Biochemist: Which surface of small ribosomal subunit protein bS6 does this antibody Fv cover?

The target sequence is: MQIYELGYLILPSLAEDRVLQAAEAIKSLVSANDGSVFAGEDPIKIDLAYTMSKTVGASKYVVNEAYIGWVKFELEPEKLGGVKVGVEKMNEVLRFLLIKAPKETSFTFTQSMKKALEVAEESSSPEAGVEEKVAVE

The starting binder is: VH: QVQLVQSGAEVKKPGASVKVSCKASGYTFTILDINWMRQAPGQGLEWMGWIHPYLVITKYADKFQGRVTFTLDTSISTAYMELSRLRSDDTAVYYCARYTFKLNSFDYWGQGTLVTVSS VL: DVVMTQSPLSLPVTLGQPASISCRSSQSLDRPYLEPYLHWYLQKPGQSPQLLIYKVSNRFSGVPDRFSGSGSGTDFTLKISRVEAEDVGVYYCMQTLSSPYTFGQGTKLEIK

Predicted structure:
């Protein structure tokens, strides 16, 4: 068992129960892969440091705010791919970052996610999303 | 108020299938997992698995893998459990229950559905 | 699979007296970052199970404070400080830490 943190951004146009639905679904993905969620914060709306976009079918969403949430969980490393693939299939998730994390929470998720998004913007399209590479912050 | 209401009792012959329904009300059906348990007469409780109503992902206990299927109809907030190739030792009361990560357990249960398998 | 073993399986108790039920897991339920996912349910005669205690010691909404839970590792206990007539039924411990989720055999509490 290793400790991971998954931070995520949800499209800002969703109703509150749909945002909660997405947050609970992410926890269920961890459980489906035999993991255990032990910490996290339910999503709150934030302003983004830059405009982001996501294409879902024929629709393109261009946003400057999002709901931000995070979970910390225990999981076998070989099961992490199932969580990553599951989150990638969620149309309501604008971006996510999956990292190997220490057991204690020492930072606000907002600062960590903003830093990771700044790196992704400099090296690739904002729509490219966050890579699975757990060692990446 | 949260309610899980199950379909009525069934009598089946060995080799048949049964499909039990579980209708949820009082919350947004697609938020929380539905778990299924059973209890043979005079026996303890046995977990069968769960379904997540939004992602439509399932987890089956190994004992039931290949014989049980969980499905749902979100338009009527209903989960279904179908058990095939029934045997006499499948005679039990079948329960649905709602799982919540706040408690990491089942906070609301259906009333139970008796399934009797006899020749 | 995590096997949950309850003791005793039958518990006759005099009304107003304390009762204690033991639950042992085949594997430690301790995790460095988690409360143990060990729960207690009561199934009253003719009814569905109902949650009493979640995560070892937390009383579910509406559960009287005469019910308490404790334990860690592989050993857990449910206590009733003063048994009342409405407490009759079968008590189950259950773990949700790992799949498959598993229940103890049940402890039938009766007023003698």
């Amino acid at each position: 068992m290793q400790i991971y943190e998954l931070g995520y951004l949800i499209l800002p146009s969703l109703a509150e129960d749909r945002v909660l639905q997405a947050a609970e679904a992410i926890k269920s993905l961890v459980s489906a892969n035999d993991g255990s969620v032990f910490a996290g914060e339910d999503p709150i709306k934030i302003d983004l440091a830059y405009t982001m976009s996501k294409t879902v079918g024929a629709s393109k969403y261009v946003v400057n705010e999002a709901y931000i949430g995070w979970v910390k969980f225990e999981l076998e490393p070989e099961k992490l791919g199932g969580v990553k693939v599951g989150v990638e299939k969620m149309n309501e998730v604008l971006r996510f970052l999956l990292i190997k994390a220490p057991k204690e929470t020492s930072f606000t998720f907002t600062q960590s996610m903003k830093k990771a998004l700044e790196v992704a913007e400099e090296s690739s399209s904002p729509e490219a999303g966050v890579e699975e590479k757990v060692a990446v912050e | 108020q949260v309610q899980l209401v199950q379909s009525g009792a069934e009598v089946k012959k060995p080799g048949a299938s049964v499909k039990v329904s579980c209708k949820a009300s009082g919350y947004t059906f697609t938020i929380l997992d539905i778990n299924w348990m059973r209890q043979a007469p005079g026996q303890g409780l046995e977990w069968m698995g769960w379904i997540h109503p939004y992602l439509v992902i399932t987890k089956y206990a190994d004992k039931f893998q290949g014989r049980v299927t969980f499905t749902l109809d979100t338009s009527i907030s209903t989960a279904y459990m179908e058990l095939s190739r029934l045997r006499s030792d499948d005679t039990a009361v079948y329960y649905c229950a709602r799982y919540t990560f706040k408690l990491n357990s089942f906070d609301y249960w259906g009333q139970g559905t008796l399934v009797t398998v006899s020749s | 699979d995590v096997v949950m073993t309850q003791s005793p399986l039958s518990l006759p108790v005099t009304l107003g007296q304390p009762a204690s039920i033991s639950c042992r897991s085949s594997q430690s339920l301790d995790r460095p970052y988690l409360e143990p996912y060990l729960h207690w349910y009561l199934q009253k005669p003719g009814q569905s199970p109902q949650l009493l205690i979640y995560k070892v010691s937390n009383r579910f909404s509406g559960v009287p404070d005469r019910f308490s839970g404790s334990g860690s590792g592989t050993d857990f206990t449910l206590k009733i400080s003063r048994v009342e007539a409405e407490d009759v039924g079968v008590y189950y411990c259950m773990q949700t830490l790992s799949s498959p989720y598993t229940f103890g055999q049940g402890t039938k509490l009766e007023i003698k």

Structural biologist: The heavy chain lies along a helix bearing Gln21, Glu24, Ala25 and Ser28, while the light chain covers neighbouring strands around Phe38 and Glu74. These structures and all the effects on binding are computed, not measured, and may be mistaken. Binder residues carry H: or L: for heavy or light, target residues have no prefix, and numbering is sequential along each chain.

Biochemist: What does H:Ile31Ser + H:His52Asp + L:Leu34Arg do to the starting design?

Structural biologist: It is predicted to impair binding greatly. Originally, H:Ile31 rests against Leu20, Gln21 and Glu24, H:His52 touches Ala25 and hydrogen-bonds to Ser28, and L:Leu34 leans on Phe38. The variant has no reliable placement on the target, so its contacts are unknown, and this design cannot single out any one swap.

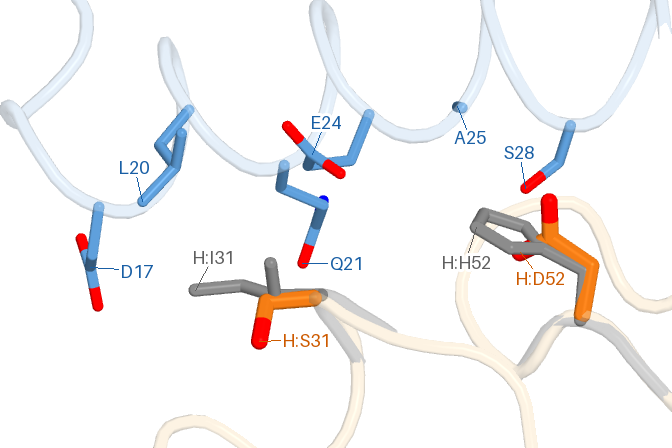
H:Ile31Ser + H:His52Asp is laid onto the earlier pose near Gln21, Glu24 and Ser28, with old side chains gray, new ones orange and target residues blue. Each close-up shows one of several predicted models, with close polar atoms joined by dashes; some don't hold up in repeat predictions, and the text doesn't count them.

Biochemist: And H:Ile31Leu + H:Tyr54Leu + H:Ile57Leu?

Structural biologist: Predicted binding is severely impaired, so the start remains the running best. H:Tyr54 lies against Gln21 and Ala25 and hydrogen-bonds to Glu92, while H:Ile57 touches Leu29. Leucine cannot make that hydrogen bond and branches differently from isoleucine. Either could matter, but there is no trustworthy pose to check.

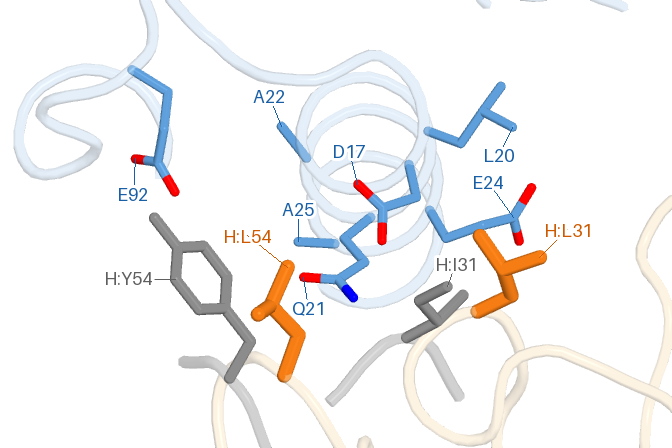
H:Tyr54Leu + H:Ile31Leu is shown with Leu20, Gln21, Ala25 and Glu92.

Biochemist: What about L:Leu34Arg alone?

Structural biologist: That is predicted to improve binding greatly, and it becomes the running best. Leucine offers only a contact with Phe38. Arginine keeps it and adds a hydrogen bond to Ser36 and a salt bridge to Glu74. The larger side chain probably covers this patch more fully, with its hydrocarbon stem suiting the ring and its tip reaching polar neighbours.

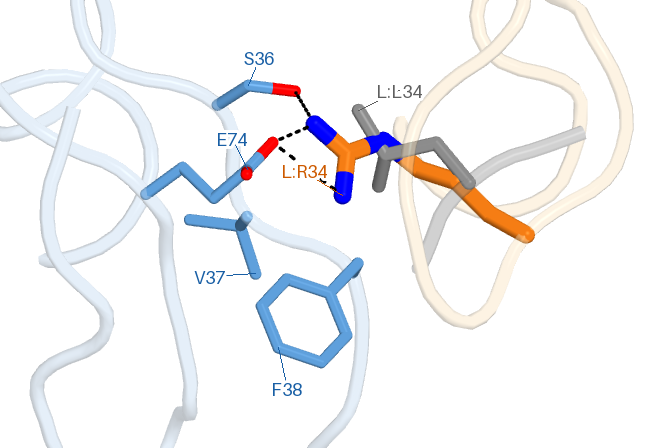
L:Leu34Arg appears beside Ser36, Phe38 and Glu74.

Biochemist: With that carried forward, how does L:Arg31Lys fare?

Structural biologist: The swap is predicted to impair binding and is dropped. Both side chains form a salt bridge with Glu74, and lysine also presses against it. Elsewhere, L:Tyr33 loses Ile3 and H:Thr28 gains a hydrogen bond to Asp17. Arginine's broad, flat tip may pair better with the carboxylate, though the contacts give no clear explanation.

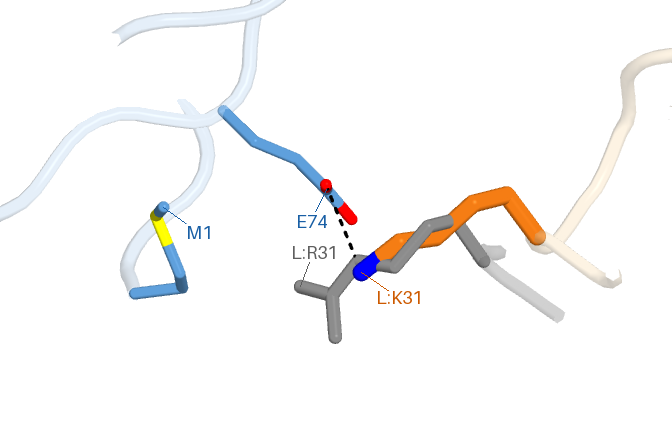
L:Arg31Lys is drawn with Met1 and Glu74.

Biochemist: What happens with H:Lys102Ser, in the third heavy-chain loop?

Structural biologist: It is predicted to impair binding sharply. H:Lys102 has no persistent contact with the target, yet the serine variant cannot be placed with confidence. Direct contacts do not explain this. The lysine might support the loop's shape or supply favourable charge near an acidic surface, and it stays.

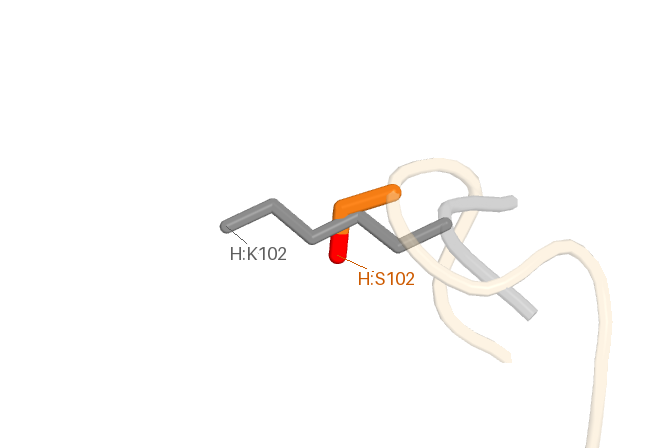
H:Lys102Ser is shown with no target residue near enough to draw.

Biochemist: And H:His52Gly?

Structural biologist: This design is predicted to impair binding greatly. Histidine fits against Ala25 and Ser28 and hydrogen-bonds to the serine, whereas glycine makes no lasting contact. H:Trp50 picks up Ser28 and H:Leu55 picks up Met90, but these apparently cannot replace a polar side chain meeting the middle of the helix.

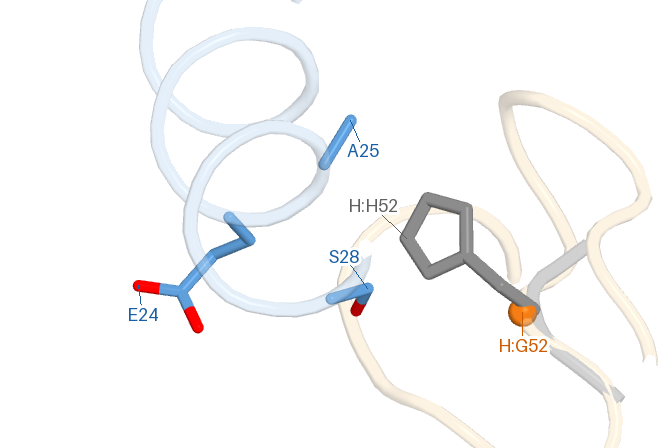
H:His52Gly is seen opposite Glu24, Ala25 and Ser28.

Biochemist: How about H:Leu32Tyr, in the first heavy-chain loop?

Structural biologist: Tyrosine is predicted to improve binding, and it joins L:Arg34 in the running best. Like leucine, it sits against Glu24, and nearby H:Thr28 gains a hydrogen bond to Asp17. A ring with a polar edge may suit the glutamate better, or it may settle the loop against the helix.

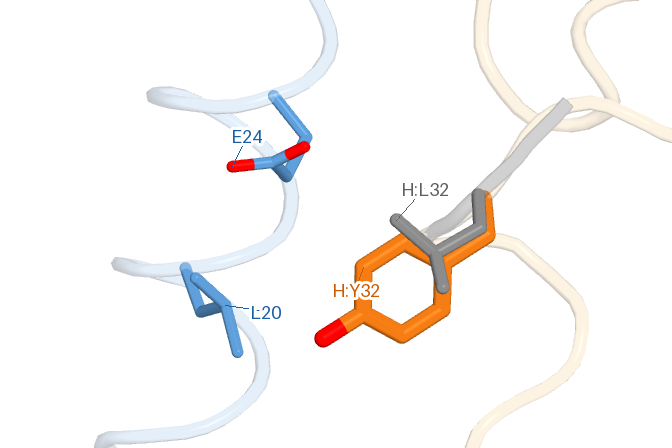
H:Leu32Tyr is shown beside Leu20 and Glu24.

Biochemist: Next door, what does H:Ile31Arg do?

Structural biologist: It strongly impairs predicted binding. Arginine still touches Leu20 and Glu24 but gives up Gln21, and H:Tyr32 comes off Glu24, although L:Tyr33 gains Thr105. No salt bridge appears at the new arginine despite the acids nearby. I infer that compact, nonpolar isoleucine seats this loop better than a long, charged chain does.

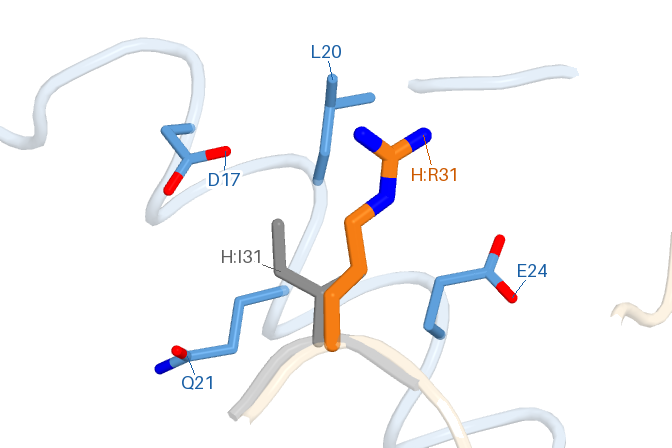
H:Ile31Arg appears with Asp17, Leu20, Gln21 and Glu24.

Biochemist: And H:Leu55Arg, in the second heavy-chain loop?

Structural biologist: That is predicted to impair binding severely. Leucine covers Ala25 and Leu29, a small hydrophobic patch on the helix. Arginine leaves them for Lys89 and Met90, hydrogen-bonding to the Lys89 backbone. The new contacts seem a poor exchange for covering that patch.

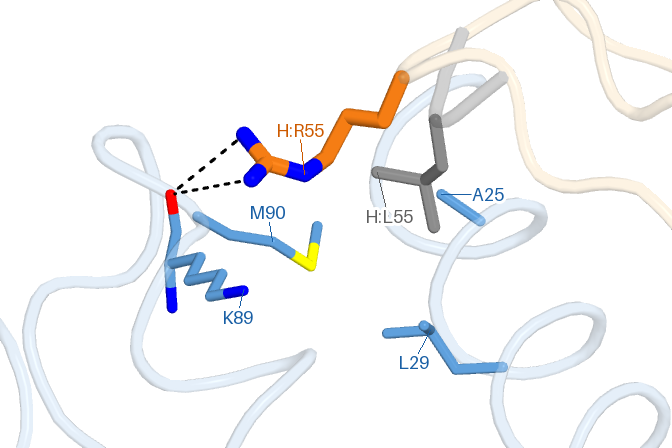
H:Leu55Arg is drawn among Ala25, Leu29, Lys89 and Met90.

Biochemist: What comes of H:His52Asn + H:Tyr99Ser + L:Tyr37Trp?

Structural biologist: Predicted binding is about unchanged, so the running best stands. Asparagine keeps the Ser28 hydrogen bond but loses Ala25. Tryptophan touches Val37 without tyrosine's hydrogen bond to its backbone, and neither residue at H:99 steadily meets the target. H:Trp50 and H:Ile57 gain Ser28, and H:Ile31 gains Asp17. The swaps could each be neutral, or their effects could cancel.

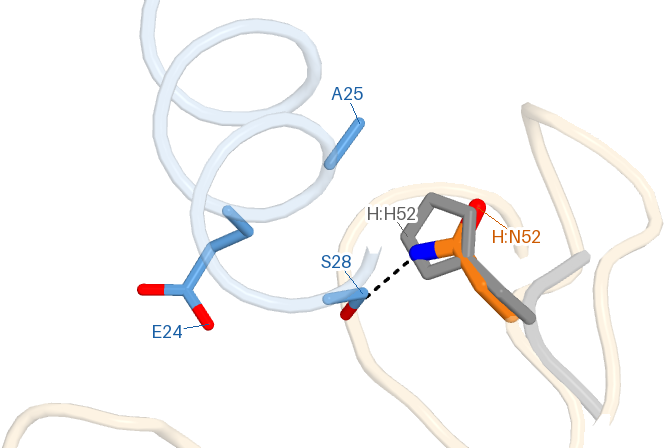
H:His52Asn is shown near Glu24, Ala25 and Ser28.

Biochemist: How does H:Thr28Tyr compare?

Structural biologist: It is predicted to impair binding. Threonine hydrogen-bonds to Asp17 near the start of the helix, while tyrosine merely rests against that residue. Both carry a hydroxyl, but the short side chain probably holds it at a more useful distance.

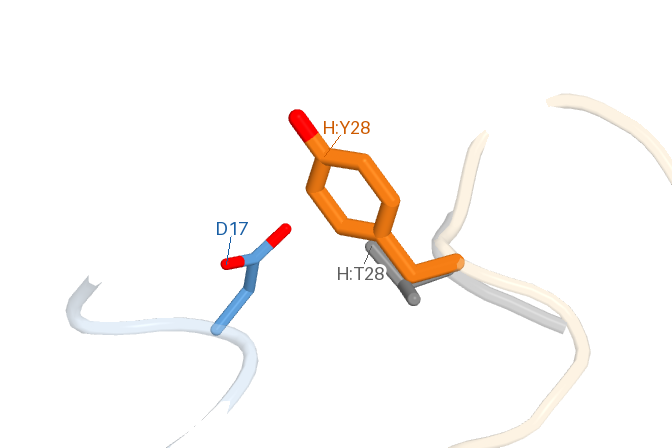
H:Thr28Tyr is seen beside Asp17.

Biochemist: And H:Ile31Ser + H:His52Asn + L:Arg34Tyr?

Structural biologist: Together they are predicted to impair binding greatly. Serine only grazes the helix where isoleucine sits snugly, H:Thr28 loses its Asp17 bond, and H:Tyr32 loses Glu24, despite new contacts elsewhere along the helix. Asparagine preserves histidine's contacts. Tyrosine keeps Phe38, loses Ser36 and meets Glu74 with a hydrogen bond instead of a salt bridge. The loosened first heavy-chain loop is my main suspect, but the serine swap is not isolated here.

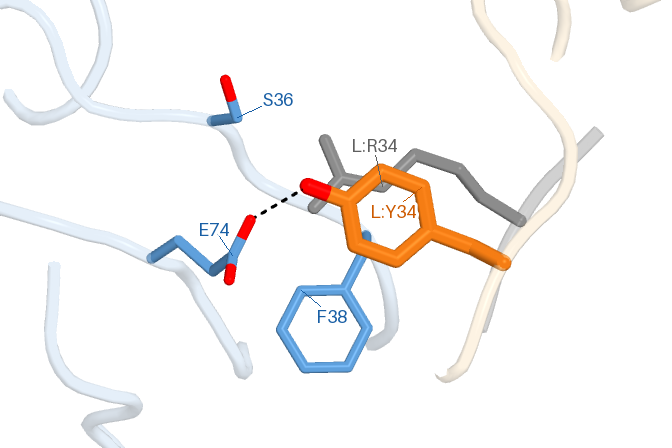
L:Arg34Tyr appears with Ser36, Phe38 and Glu74.

Biochemist: What about H:His52Asn + H:Tyr99Phe + L:Arg34Trp?

Structural biologist: This combination is predicted to improve binding, and all three swaps enter the running best. Asparagine keeps the Ser28 hydrogen bond while losing Ala25, and H:Trp50 and H:Ile57 close in on Ser28. H:Phe99, like the tyrosine, has no regular target partner, and H:Ile31 trades Glu24 for Asp17. Tryptophan lies against Phe38, which L:Tyr33 releases, and lacks arginine's bonds to Ser36 and Glu74. Those bonds are thus dispensable in this setting, perhaps because a broad ring covers Phe38 well, but no single swap can take the credit.

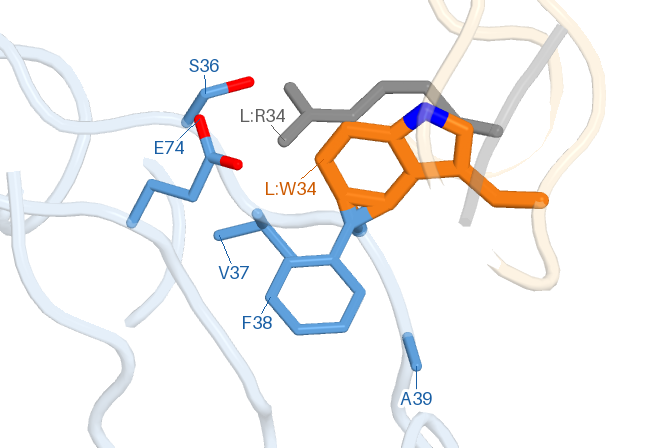
L:Arg34Trp is drawn near Ser36, Val37, Phe38 and Glu74.

Biochemist: On that design, what does H:Ile31Asn do?

Structural biologist: Predicted binding is heavily impaired. Isoleucine nestles against Asp17, Leu20 and Gln21, but asparagine only brushes this stretch. H:Tyr32 loses Glu24 and H:Leu55 loses Leu29, though H:Asn52 gains Ala25. Since the two side chains are not far apart in size, isoleucine's shape and nonpolar surface probably matter.

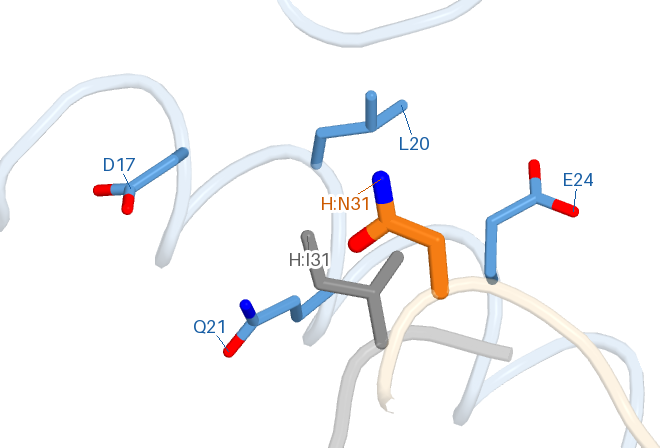
H:Ile31Asn is shown with Asp17, Leu20, Gln21 and Glu24.

Biochemist: And L:Trp34Tyr + L:Tyr37Arg + L:Thr96Ser?

Structural biologist: They leave predicted binding essentially level and are not carried forward. Tyrosine takes over the Phe38 contact. Arginine maintains the hydrogen bond to the Val37 backbone and adds one to Ser36, while neither side chain at L:96 consistently reaches the target. This region seems to tolerate different residues that do the same jobs.

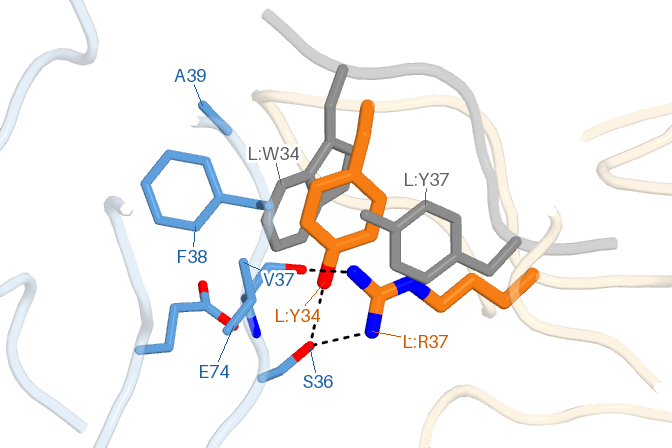
L:Trp34Tyr + L:Tyr37Arg appears beside Ser36, Val37 and Phe38.

Biochemist: What is the effect of H:Asn52Asp?

Structural biologist: It is predicted to impair binding drastically. The Ser28 hydrogen bond disappears, aspartate finds no stable partner, and the binder shifts. H:Trp50 loses Ser28, and H:Ile57 loses both Ser28 and Leu29. Aspartate resembles asparagine in shape, but it is charged and, unlike asparagine or histidine, lacks a side-chain hydrogen-bond donor. Either difference could be responsible.

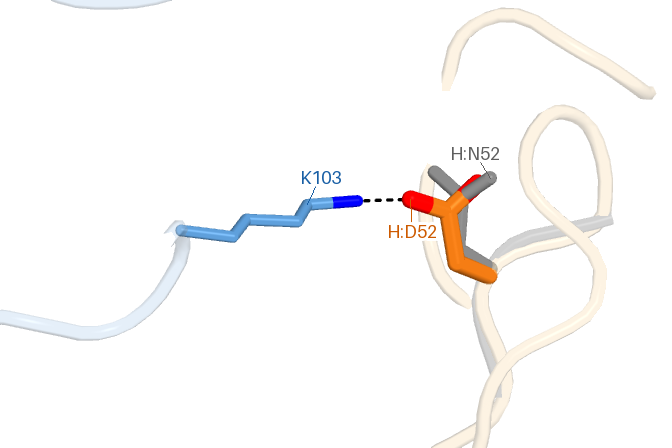
H:Asn52Asp is shown near Lys103, with the old binder laid onto the new pose.

Biochemist: Which design ranks highest overall?

Structural biologist: The one carrying H:Leu32Tyr + H:His52Asn + H:Tyr99Phe + L:Leu34Trp relative to the start. Together these swaps are predicted to improve binding greatly, and the interface is modelled with confidence.

Its sequence is: VH: QVQLVQSGAEVKKPGASVKVSCKASGYTFTIYDINWMRQAPGQGLEWMGWINPYLVITKYADKFQGRVTFTLDTSISTAYMELSRLRSDDTAVYYCARFTFKLNSFDYWGQGTLVTVSS VL: DVVMTQSPLSLPVTLGQPASISCRSSQSLDRPYWEPYLHWYLQKPGQSPQLLIYKVSNRFSGVPDRFSGSGSGTDFTLKISRVEAEDVGVYYCMQTLSSPYTFGQGTKLEIK

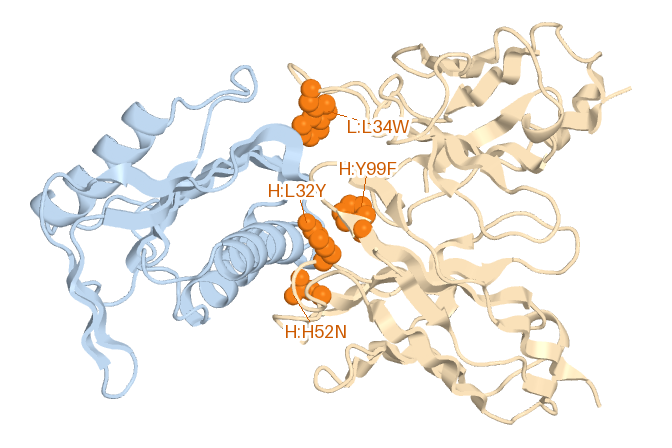
The whole final complex shows the target in pale blue, the binder in pale orange and side chains that differ from the start as orange spheres.

Biochemist: So what does this target want from a binder?

Structural biologist: Along the helix, the predictions favor isoleucine at H:31 against Leu20 and Gln21, tyrosine at H:32 on Glu24, and leucine at H:55 over Ala25 and Leu29. They favor well-placed polar groups too: threonine at H:28 for Asp17, and asparagine or histidine at H:52 for Ser28. On the strands, they prefer arginine at L:31 for Glu74 and a large side chain at L:34 over Phe38, either arginine or, alongside other swaps, an aromatic ring.

They argue against arginine or asparagine at H:31, arginine at H:55, a bulky ring at H:28, and glycine or aspartate at H:52. They also favor keeping H:Lys102, so a residue without a steady target contact should not be assumed free to change.